# Mutations at the interface of a minibinder for a Methanococcus DUF2124 protein

The surface covered by the binder is a largely nonpolar patch on a DUF2124 domain-containing protein from Methanococcus. Helical residues L39, P40, F41, L43, L44 and Y47 form its centre, I10 and S11 lie on another helical stretch, and the loop residues V37, G72, S73, L74 and L150 and the strand residue Y78 complete it. Backbone groups and a few polar side chains offer hydrogen bonds among these nonpolar residues.

Target sequence: MKKIAEDKGISSQLRHFKAAVSEYGSKSILYSGSKGVCLPFALLNAYAVRTIEEQYFTPDAKLDEISKLNLGSLGYNYSNLDDNTEINPEMLVLMGGLAMPHSKVTTSDVNALIDKISPKKVVGICFSSVFQKQGWDKDIDFDLIIDSQLEPVTVYEK

The binder is a 78-residue helical minibinder. Its first helix lies along much of the patch, its fourth helix covers L39, P40, L43 and Y78, and the loop before the fourth helix meets S73 and L74.

Starting binder sequence: MSSDEFLDMLRKIFIDALEAYKELQGDKLSEYFKELSKILRSGKKEDFKKFEKKLKSLEEKSQVLQSMVQAMIEAFEQ

Backbone model:
Amino acid sequence: MKKIAEDKGISSQLRHFKAAVSEYGSKSILYSGSKGVCLPFALLNAYAVRTIEEQYFTPDAKLDEISKLNLGSLGYNYSNLDDNTEINPEMLVLMGGLAMPHSKVTTSDVNALIDKISPKKVVGICFSSVFQKQGWDKDIDFDLIIDSQLEPVTVYEK
Amino acid sequence: MSSDEFLDMLRKIFIDALEAYKELQGDKLSEYFKELSKILRSGKKEDFKKFEKKLKSLEEKSQVLQSMVQAMIEAFEQ
């Protein structure tokens, strides 16, 4: 992974994510994260690219708990998918909360999700370099990592 | 990191996130986002619990607001 930018603030995270979605030409996005501290940021990034109609979320890289994101007046809400519904999102976004030490999610779980949905791009969004610190950047073929320190925001590209 | 340092960090990053929402929505930003931003600046655990009850009573849910409030309550309980 090669560093390509260093900026400040949550607005920088959103700007880089929006730019990546546009550059990659993504038309559908699946987010996966824990329901803890990182969930508000997954949904904020989804809101920044809200012109993309096909947006989905699954907790903890689970194959059987995928929800569609539906935009309401208070931001995104979940709606359930039928168990037989298959999605083929063009981008998978992995939130850093998945890699936190208390998380039970493994890189094998994430790679099983990747094998099932076959995304064109895999993007990480995290704080405090958690993917690199936990060695996830070695086991997962990220195309981009948007890593926010408290200051600065740092972007890594393959 | 101490529990107080973690709380202060959460306040700061959630305030920044809500400011990003304000920038994206402008005048149409729901008053619930503004209320949480106010609570984040100096609110105590009880203020977050009261706001959580208000959010739970709404017909339309906000995953962003609910997750921020829950994370703050859990941080106070650490």
């Amino acid at each position: 992974m090669k560093k390509i930018a260093e900026d400040k603030g949550i607005s920088s995270q959103l700007r880089h994510f929006k730019a990546a979605v546009s550059e990659y030409g993504s038309k559908s996005i699946l987010y996966s994260g824990s329901k803890g501290v990182c969930l508000p940021f997954a949904l904020l990034n989804a809101y920044a690219v809200r012109t993309i109609e096909e947006q989905y979320f699954t907790p903890d890289a689970k194959l059987d708990e995928i929800s569609k994101l539906n935009l309401g007046s208070l931001g995104y809400n979940y709606s359930n998918l039928d168990d037989n519904t298959e999605i083929n999102p063009e981008m998978l976004v992995l939130m850093g909360g998945l890699a936190m030490p208390h998380s039970k999610v493994t890189t094998s779980d994430v790679n099983a999700l990747i094998d099932k949905i076959s995304p064109k791009k895999v993007v990480g969004i995290c704080f405090s370099s958690v993917f690199q610190k936990q060695g996830w950047d070695k086991d997962i073929d990220f195309d981009l990592i948007i890593d926010s320190q408290l200051e600065p925001v740092t972007v890594y590209e393959k | 990191m101490s529990s107080d340092e973690f709380l202060d960090m959460l306040r700061k990053i959630f305030i920044d996130a809500l400011e990003a929402y304000k920038e994206l929505q402008g005048d149409k930003l729901s008053e619930y986002f503004k209320e949480l931003s106010k609570i984040l600046r100096s609110g105590k655990k009880e203020d977050f619990k009261k706001f959580e009850k208000k959010l739970k009573s709404l017909e339309e849910k906000s995953q962003v607001l609910q997750s921020m409030v829950q994370a703050m309550i859990e941080a106070f309980e650490q």

All structures, contacts and binding effects described here are computational predictions, and no experimental measurement supports them. Each mutant is compared with the parent, meaning the best design so far, and replaces it only if predicted to bind better.

Mutant 1. The mutations are E23D and S67T. In the parent, E23 on helix 1 hydrogen-bonds to target S11, while S67 on helix 4 lies against target L39 and P40. Together the mutations are predicted to be harmful, and the parent is kept. T67 still meets L39 and P40, but D23 has no steady partner on the target. Aspartate is shorter than glutamate, which may explain the lost bond to S11. The pair does not show which mutation matters more.

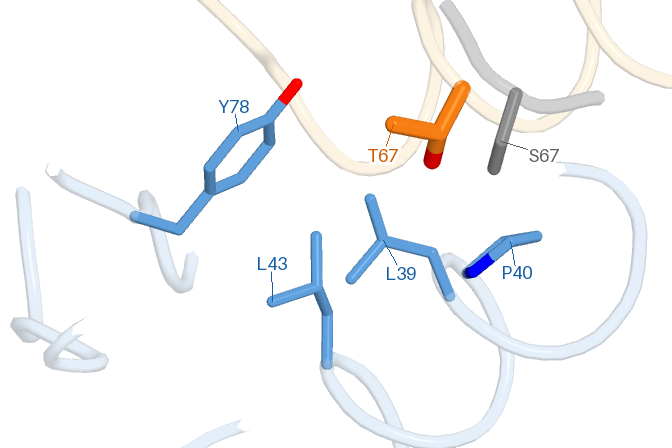
S67T near target residues L39, P40, L43 and Y78, with the old side chain in gray, the new one in orange and the target in blue. In every panel, a dashed line is a polar contact in that particular model; some don't hold up in repeat predictions, and the text doesn't count them.

Mutant 2. E60D and Q63Y are made together. E60, in the loop before helix 4, touches target G72 and S73 and hydrogen-bonds to both the side chain and the backbone of S73. Q63, at the start of helix 4, rests on target Y78. The prediction is again harmful, so the starting design remains the parent. D60 keeps only the bond to the S73 side chain, perhaps because it is shorter. Y63 gains contact with N77 and a backbone-to-backbone hydrogen bond with Y76, yet these gains do not rescue the pair.

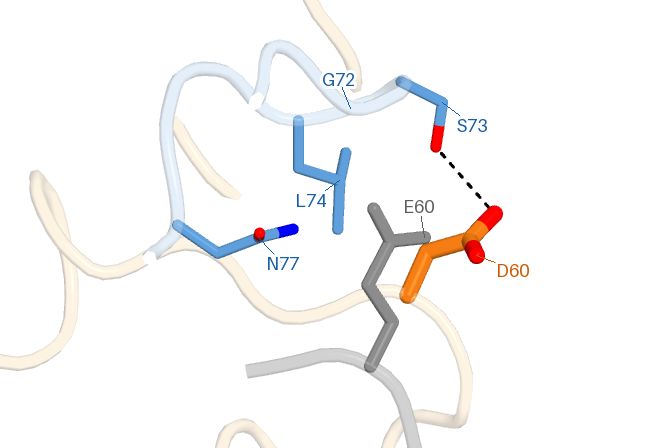
E60D near target residues G72, S73, L74 and N77.

Mutant 3. The single mutation is Y21H. Y21 sits on helix 1, where its aromatic ring contacts target L44 and Y47. Replacing it is predicted to be very harmful, and the mutant is set aside. H21 still touches both residues, so the local contacts alone do not explain the size of the effect. Histidine is smaller and more polar than tyrosine, which may suit this nonpolar spot less well. Elsewhere, binder F33 loses L74 and E60 loses part of its hold on S73.

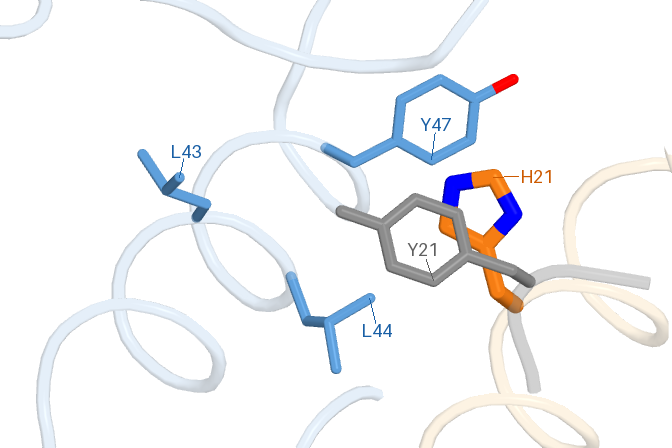
Y21H near target residues L43, L44 and Y47.

Mutant 4. Two helix 1 mutations, I13V and Y21F, are combined. I13 lies against target F41, and Y21 contacts L44 and Y47. This pair is predicted to be harmful, leaving the parent unchanged. V13 touches F41, F127 and L150, more of the target than isoleucine did, whereas F21 keeps L44 but loses Y47. Phenylalanine lacks the polar hydroxyl of tyrosine, a possible reason for the loss, but the effect of F21 cannot be separated from that of V13.

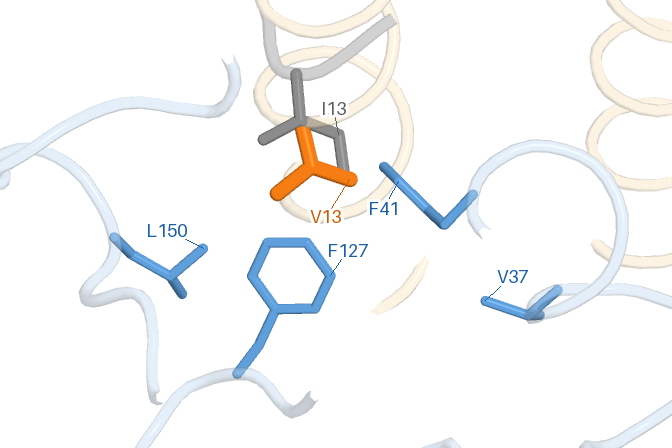
I13V near target residues V37, F41, F127 and L150.

Mutant 5. A20R changes a small helix 1 residue that only grazes target I10, S11, L14 and L44. The mutation is predicted to be very harmful, and the parent stands. R20 contacts S11 and L14, and Q63 gains Y76 and N77, so the mutant is not short of contacts. A likely reason is that arginine brings bulk and positive charge to a tight, mostly nonpolar place.

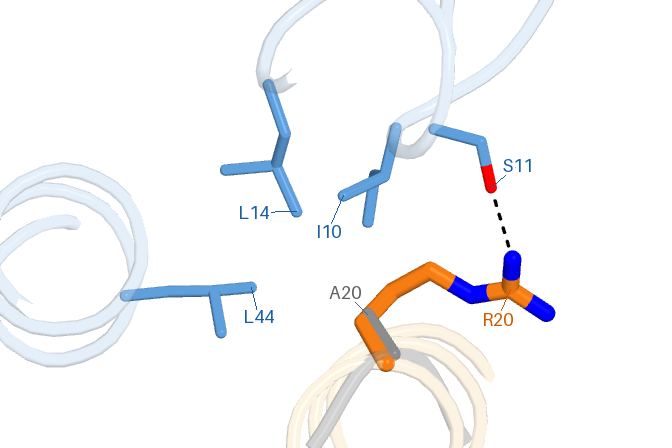
A20R near target residues I10, S11, L14 and L44.

Mutant 6. L10V on helix 1 is paired with E60D in the loop. L10 contacts target V37, and E60 has its contacts with G72 and S73 and its two hydrogen bonds to S73. The outcome is predicted to be harmful, and neither mutation is carried forward. V10 still meets V37, while D60 merely grazes S73 and L74 and makes no hydrogen bond. The shorter acid may again be the weak point, though the smaller V10 could contribute. New contacts from K12 to V153 and from I13 to F127 and L150 do not compensate.

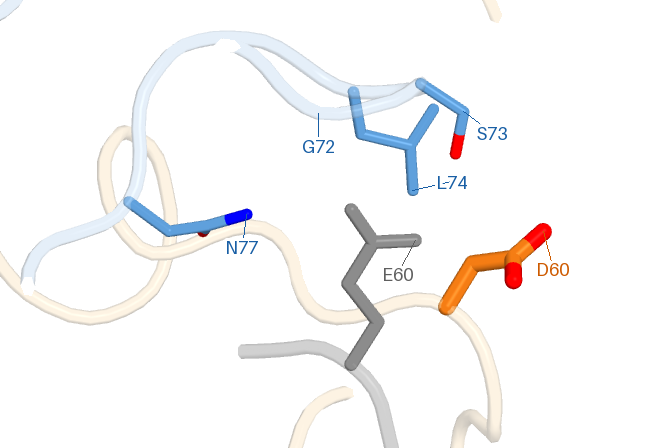
E60D near target residues G72, S73, L74 and N77.

Mutant 7. F14Y and M68W alter two helices at once. F14 on helix 1 touches target V37, P40 and F41, and M68 on helix 4 touches P40. The double mutant is predicted to be very harmful and is not kept. Y14 retains P40 and F41 but loses V37, while W68 retains P40. One possible reason is that tyrosine places a polar hydroxyl in a nonpolar region. The bulkier tryptophan may matter as much, and the contacts do not decide between them.

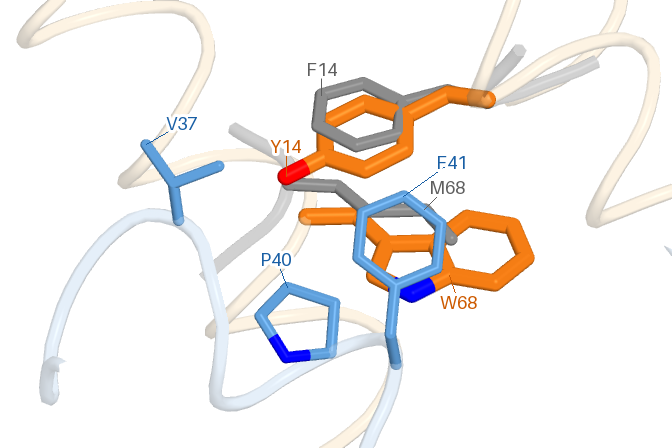
F14Y and M68W near target residues V37, P40 and F41.

Mutant 8. K61A and V64K are neighbouring changes. K61, in the loop before helix 4, has only slight contact with target L74 and N77, whereas V64 on helix 4 rests against L43. The pair is predicted to be very harmful, so the parent does not change. The model no longer places the binder reliably on the target, and no new contacts can be read for either residue. A charged lysine facing nonpolar L43 is a plausible cause, but K61A is not excluded.

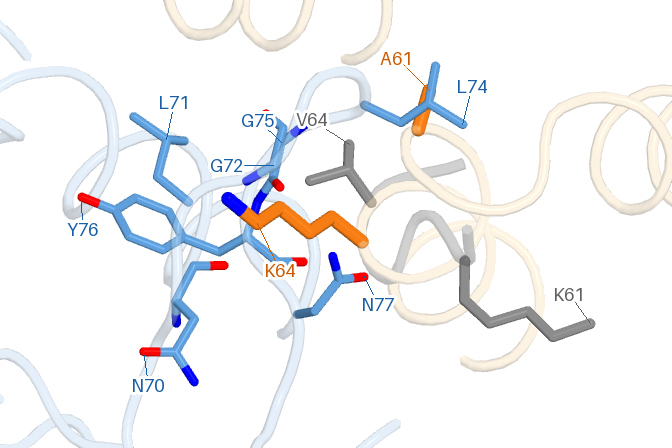
V64K and K61A, laid onto the earlier design's pose, near target residues N70, L71, G72, L74, G75, Y76 and N77.

Mutant 9. A71K stands alone. A71 lies on helix 4, where its small side chain touches target V37. The change is predicted to be harmful, and alanine stays. K71 still touches V37, so the contact itself is not lost. The cost probably comes from setting a long, charged side chain beside a nonpolar residue.

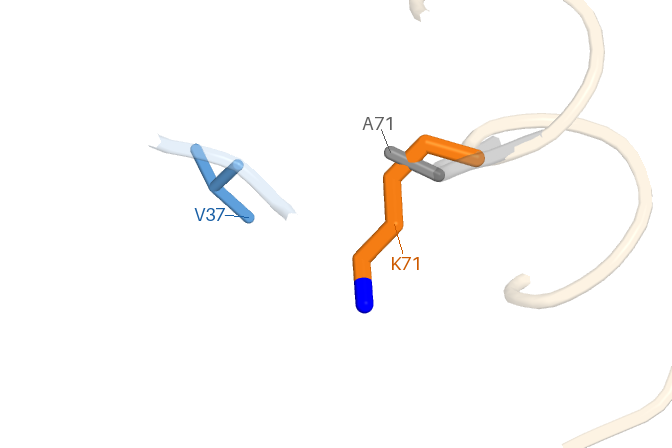
A71K near target residue V37.

Mutant 10. I13M and Q25I both fall on helix 1. I13 contacts target F41, while Q25 contacts Y47 and hydrogen-bonds to it. Together they are predicted to be helpful, and the double mutant becomes the parent. M13 reaches F41, F127 and L150, and I25 touches Y47 and L74 without a hydrogen bond. The Y21 side chain now hydrogen-bonds to the backbone of L74, although Y21 loses its contact with Y47. Added nonpolar contact probably favours the pair, but V13 reached the same three residues in a harmful pair, so the contacts of M13 cannot be the whole explanation.

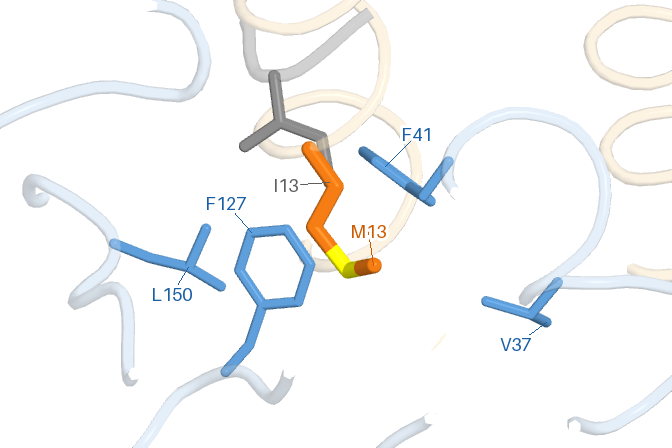
I13M near target residues V37, F41, F127 and L150.

Mutant 11. K61H and Q63E are made on the new parent. K61 still only grazes target L74 and N77. Q63 now touches L43, N77 and Y78, and its backbone hydrogen-bonds to N77. This pair is predicted to be helpful, and both mutations are carried forward. H61 behaves much as K61 did, while E63 keeps the earlier contacts and adds L39. These small differences do not explain the gain, nor do they show which mutation supplies it.

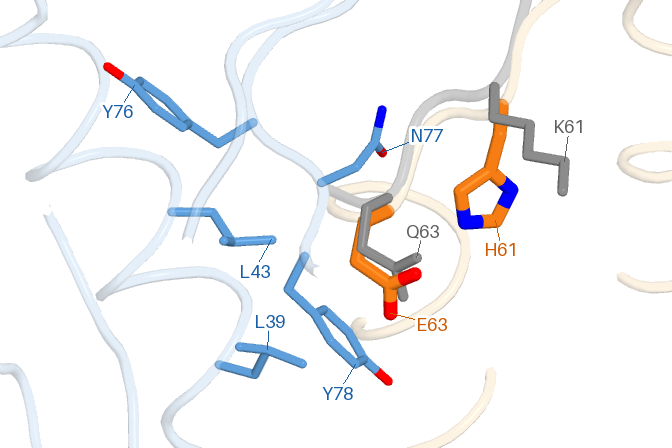
Q63E and K61H near target residues L39, L43, Y76, N77 and Y78.

Mutant 12. A17R and V64A affect helices 1 and 4. A17 is a small residue against target F41, and V64 covers L43 and L44. The combination is predicted to be very harmful and is discarded. As with mutant 8, the binder has no dependable position on the target, so the new contacts are unknown. Arginine probably fits poorly beside F41 because it is large and charged, but the smaller A64 may also weaken the interface.

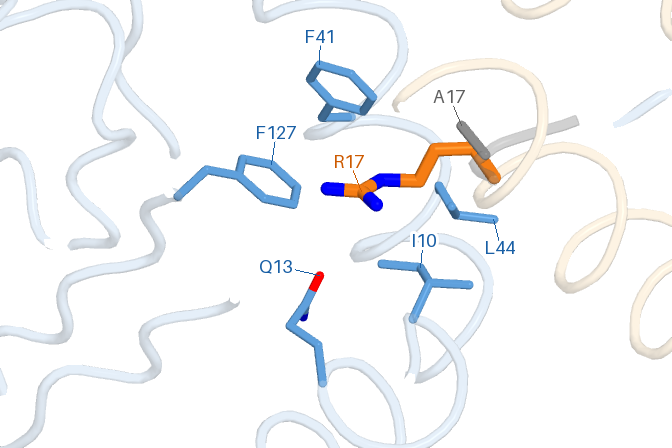
A17R near target residues I10, Q13, F41, L44 and F127.

Mutant 13. L24Q replaces a nonpolar helix 1 residue that touches target Y47. It is predicted to be helpful, and Q24 enters the parent. The Q24 side chain hydrogen-bonds to the backbone of L44 and touches L44 and Y47, while the residue's own backbone hydrogen-bonds to Y47. The likely reason is that glutamine offers polar groups that leucine lacks. The bond between E23 and S11 disappears in this model, so that bond does not seem essential.

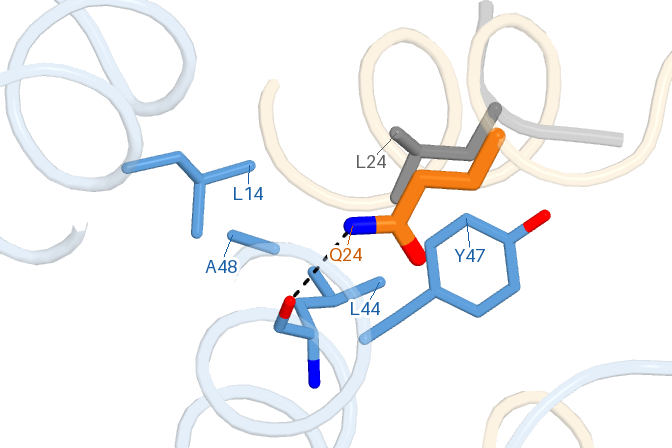
L24Q near target residues L14, L44, Y47 and A48.

Mutant 14. A20R returns in this parent, now with E60N. A20 touches target I10, and E60 touches L74 and hydrogen-bonds to S73. The two mutations are predicted to be very harmful, and the parent is retained. R20 contacts I10, S11 and L44, whereas N60 keeps L74 but loses the bond to S73. Y21 shifts its hydrogen bonds from L74 to the backbones of P40 and L44, and Q24 loses its side-chain bond to L44. The bulk and charge of arginine again offer a likely reason, in line with A20R alone, though N60 may add to the loss.

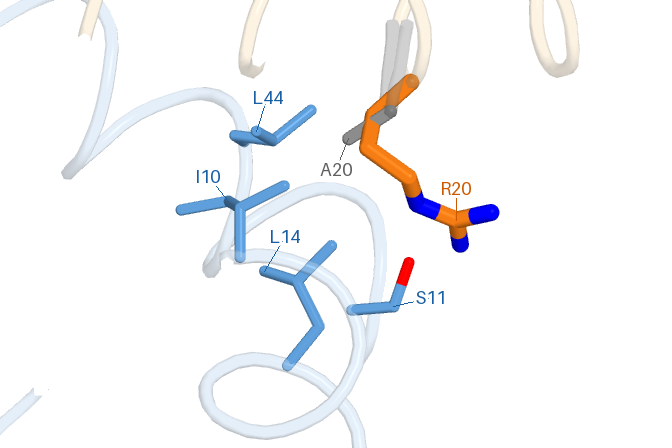
A20R near target residues I10, S11, L14 and L44.

Mutant 15. Y21N is a single mutation on helix 1. In this parent, Y21 touches target L44 and L74, and its side chain hydrogen-bonds to the backbone of L74. The mutation is predicted to be very harmful, so tyrosine remains. N21 touches only L44, and Q24 loses both its contact with L44 and its side-chain hydrogen bond there. Asparagine is small and has no aromatic ring, which probably leaves too little nonpolar surface at this position.

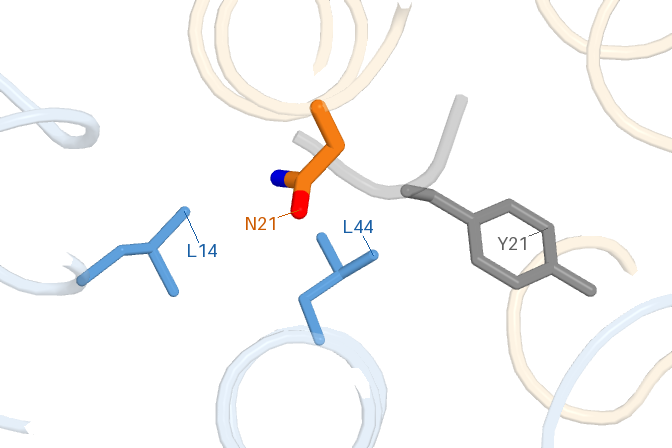
Y21N near target residues L14 and L44, with the old binder laid onto the new pose.

Mutant 16. Q24I and S62P are combined. Q24 holds target L44 and Y47 through the contacts and hydrogen bonds described for mutant 13, and S62, in the loop before helix 4, touches L74. The pair is predicted to be harmful, and the parent is kept. I24 touches only Y47 and makes no hydrogen bond, while P62 still meets L74. Isoleucine cannot replace the polar side chain of glutamine, a likely part of the loss. E63 also loses L39 and its backbone bond to N77, and the role of P62 remains open.

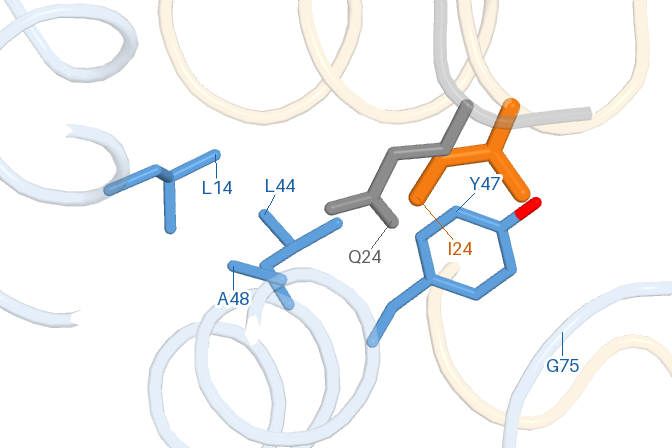
Q24I near target residues L14, L44, Y47, A48 and G75.

The best design overall is therefore mutant 13, which carries I13M, Q25I, K61H, Q63E and L24Q. It is predicted to bind far better than the starting design, and the model places it on the target with confidence.

Final binder sequence: MSSDEFLDMLRKMFIDALEAYKEQIGDKLSEYFKELSKILRSGKKEDFKKFEKKLKSLEEHSEVLQSMVQAMIEAFEQ

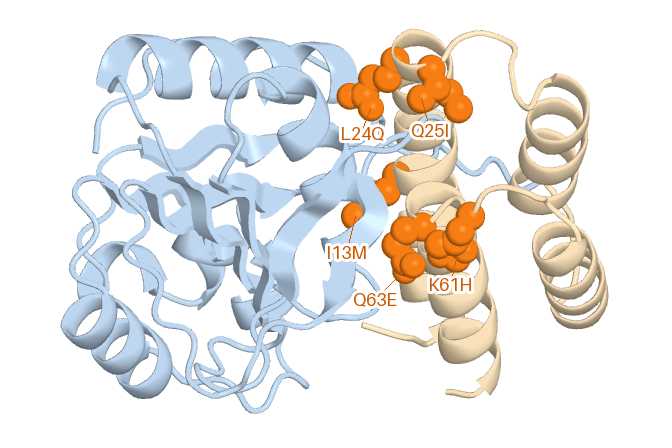
The whole final complex, with the target in pale blue, the binder in pale orange and the side chains that differ from the start as orange spheres.

## What this target wants from a binder

The predictions favor a first helix that is mostly nonpolar, with polar groups at selected points. Position 21 has the clearest demand. Histidine and asparagine are each very harmful alone, and phenylalanine appears only in a harmful pair, so tyrosine is the side chain to keep against L44 and L74. Position 24 favors glutamine, which can bond to the backbone of L44, and leucine is predicted to be worse there. Methionine at 13, near F41, F127 and L150, and isoleucine at 25, near L74, are favored as a pair, but their separate effects are unknown.

Small residues matter where the helices come close to the target. Alanine is favored at 20, beside I10, and at 71, near V37 and G36, because a long, charged side chain is predicted to be harmful at each. Alanine at 17, against F41, probably follows the same rule, though arginine was tried there only with V64A.

On the fourth helix, valine at 64 covers L43 and L44. Lysine and alanine there both appear in very harmful pairs, so keeping valine is prudent rather than proven. Glutamate at 63 is favored together with histidine at 61. In the loop, glutamate at 60 can bond to S73, and its shorter or uncharged replacements occur only in harmful combinations. Keeping phenylalanine at 14 and methionine at 68 is also the safer choice, since changing both is predicted to be very harmful.

The broader lesson is that touching more of the target is not enough. Arginine at 20 gains contacts and is still predicted to be very harmful. The predictions favor side chains whose size and polarity suit the residues they meet.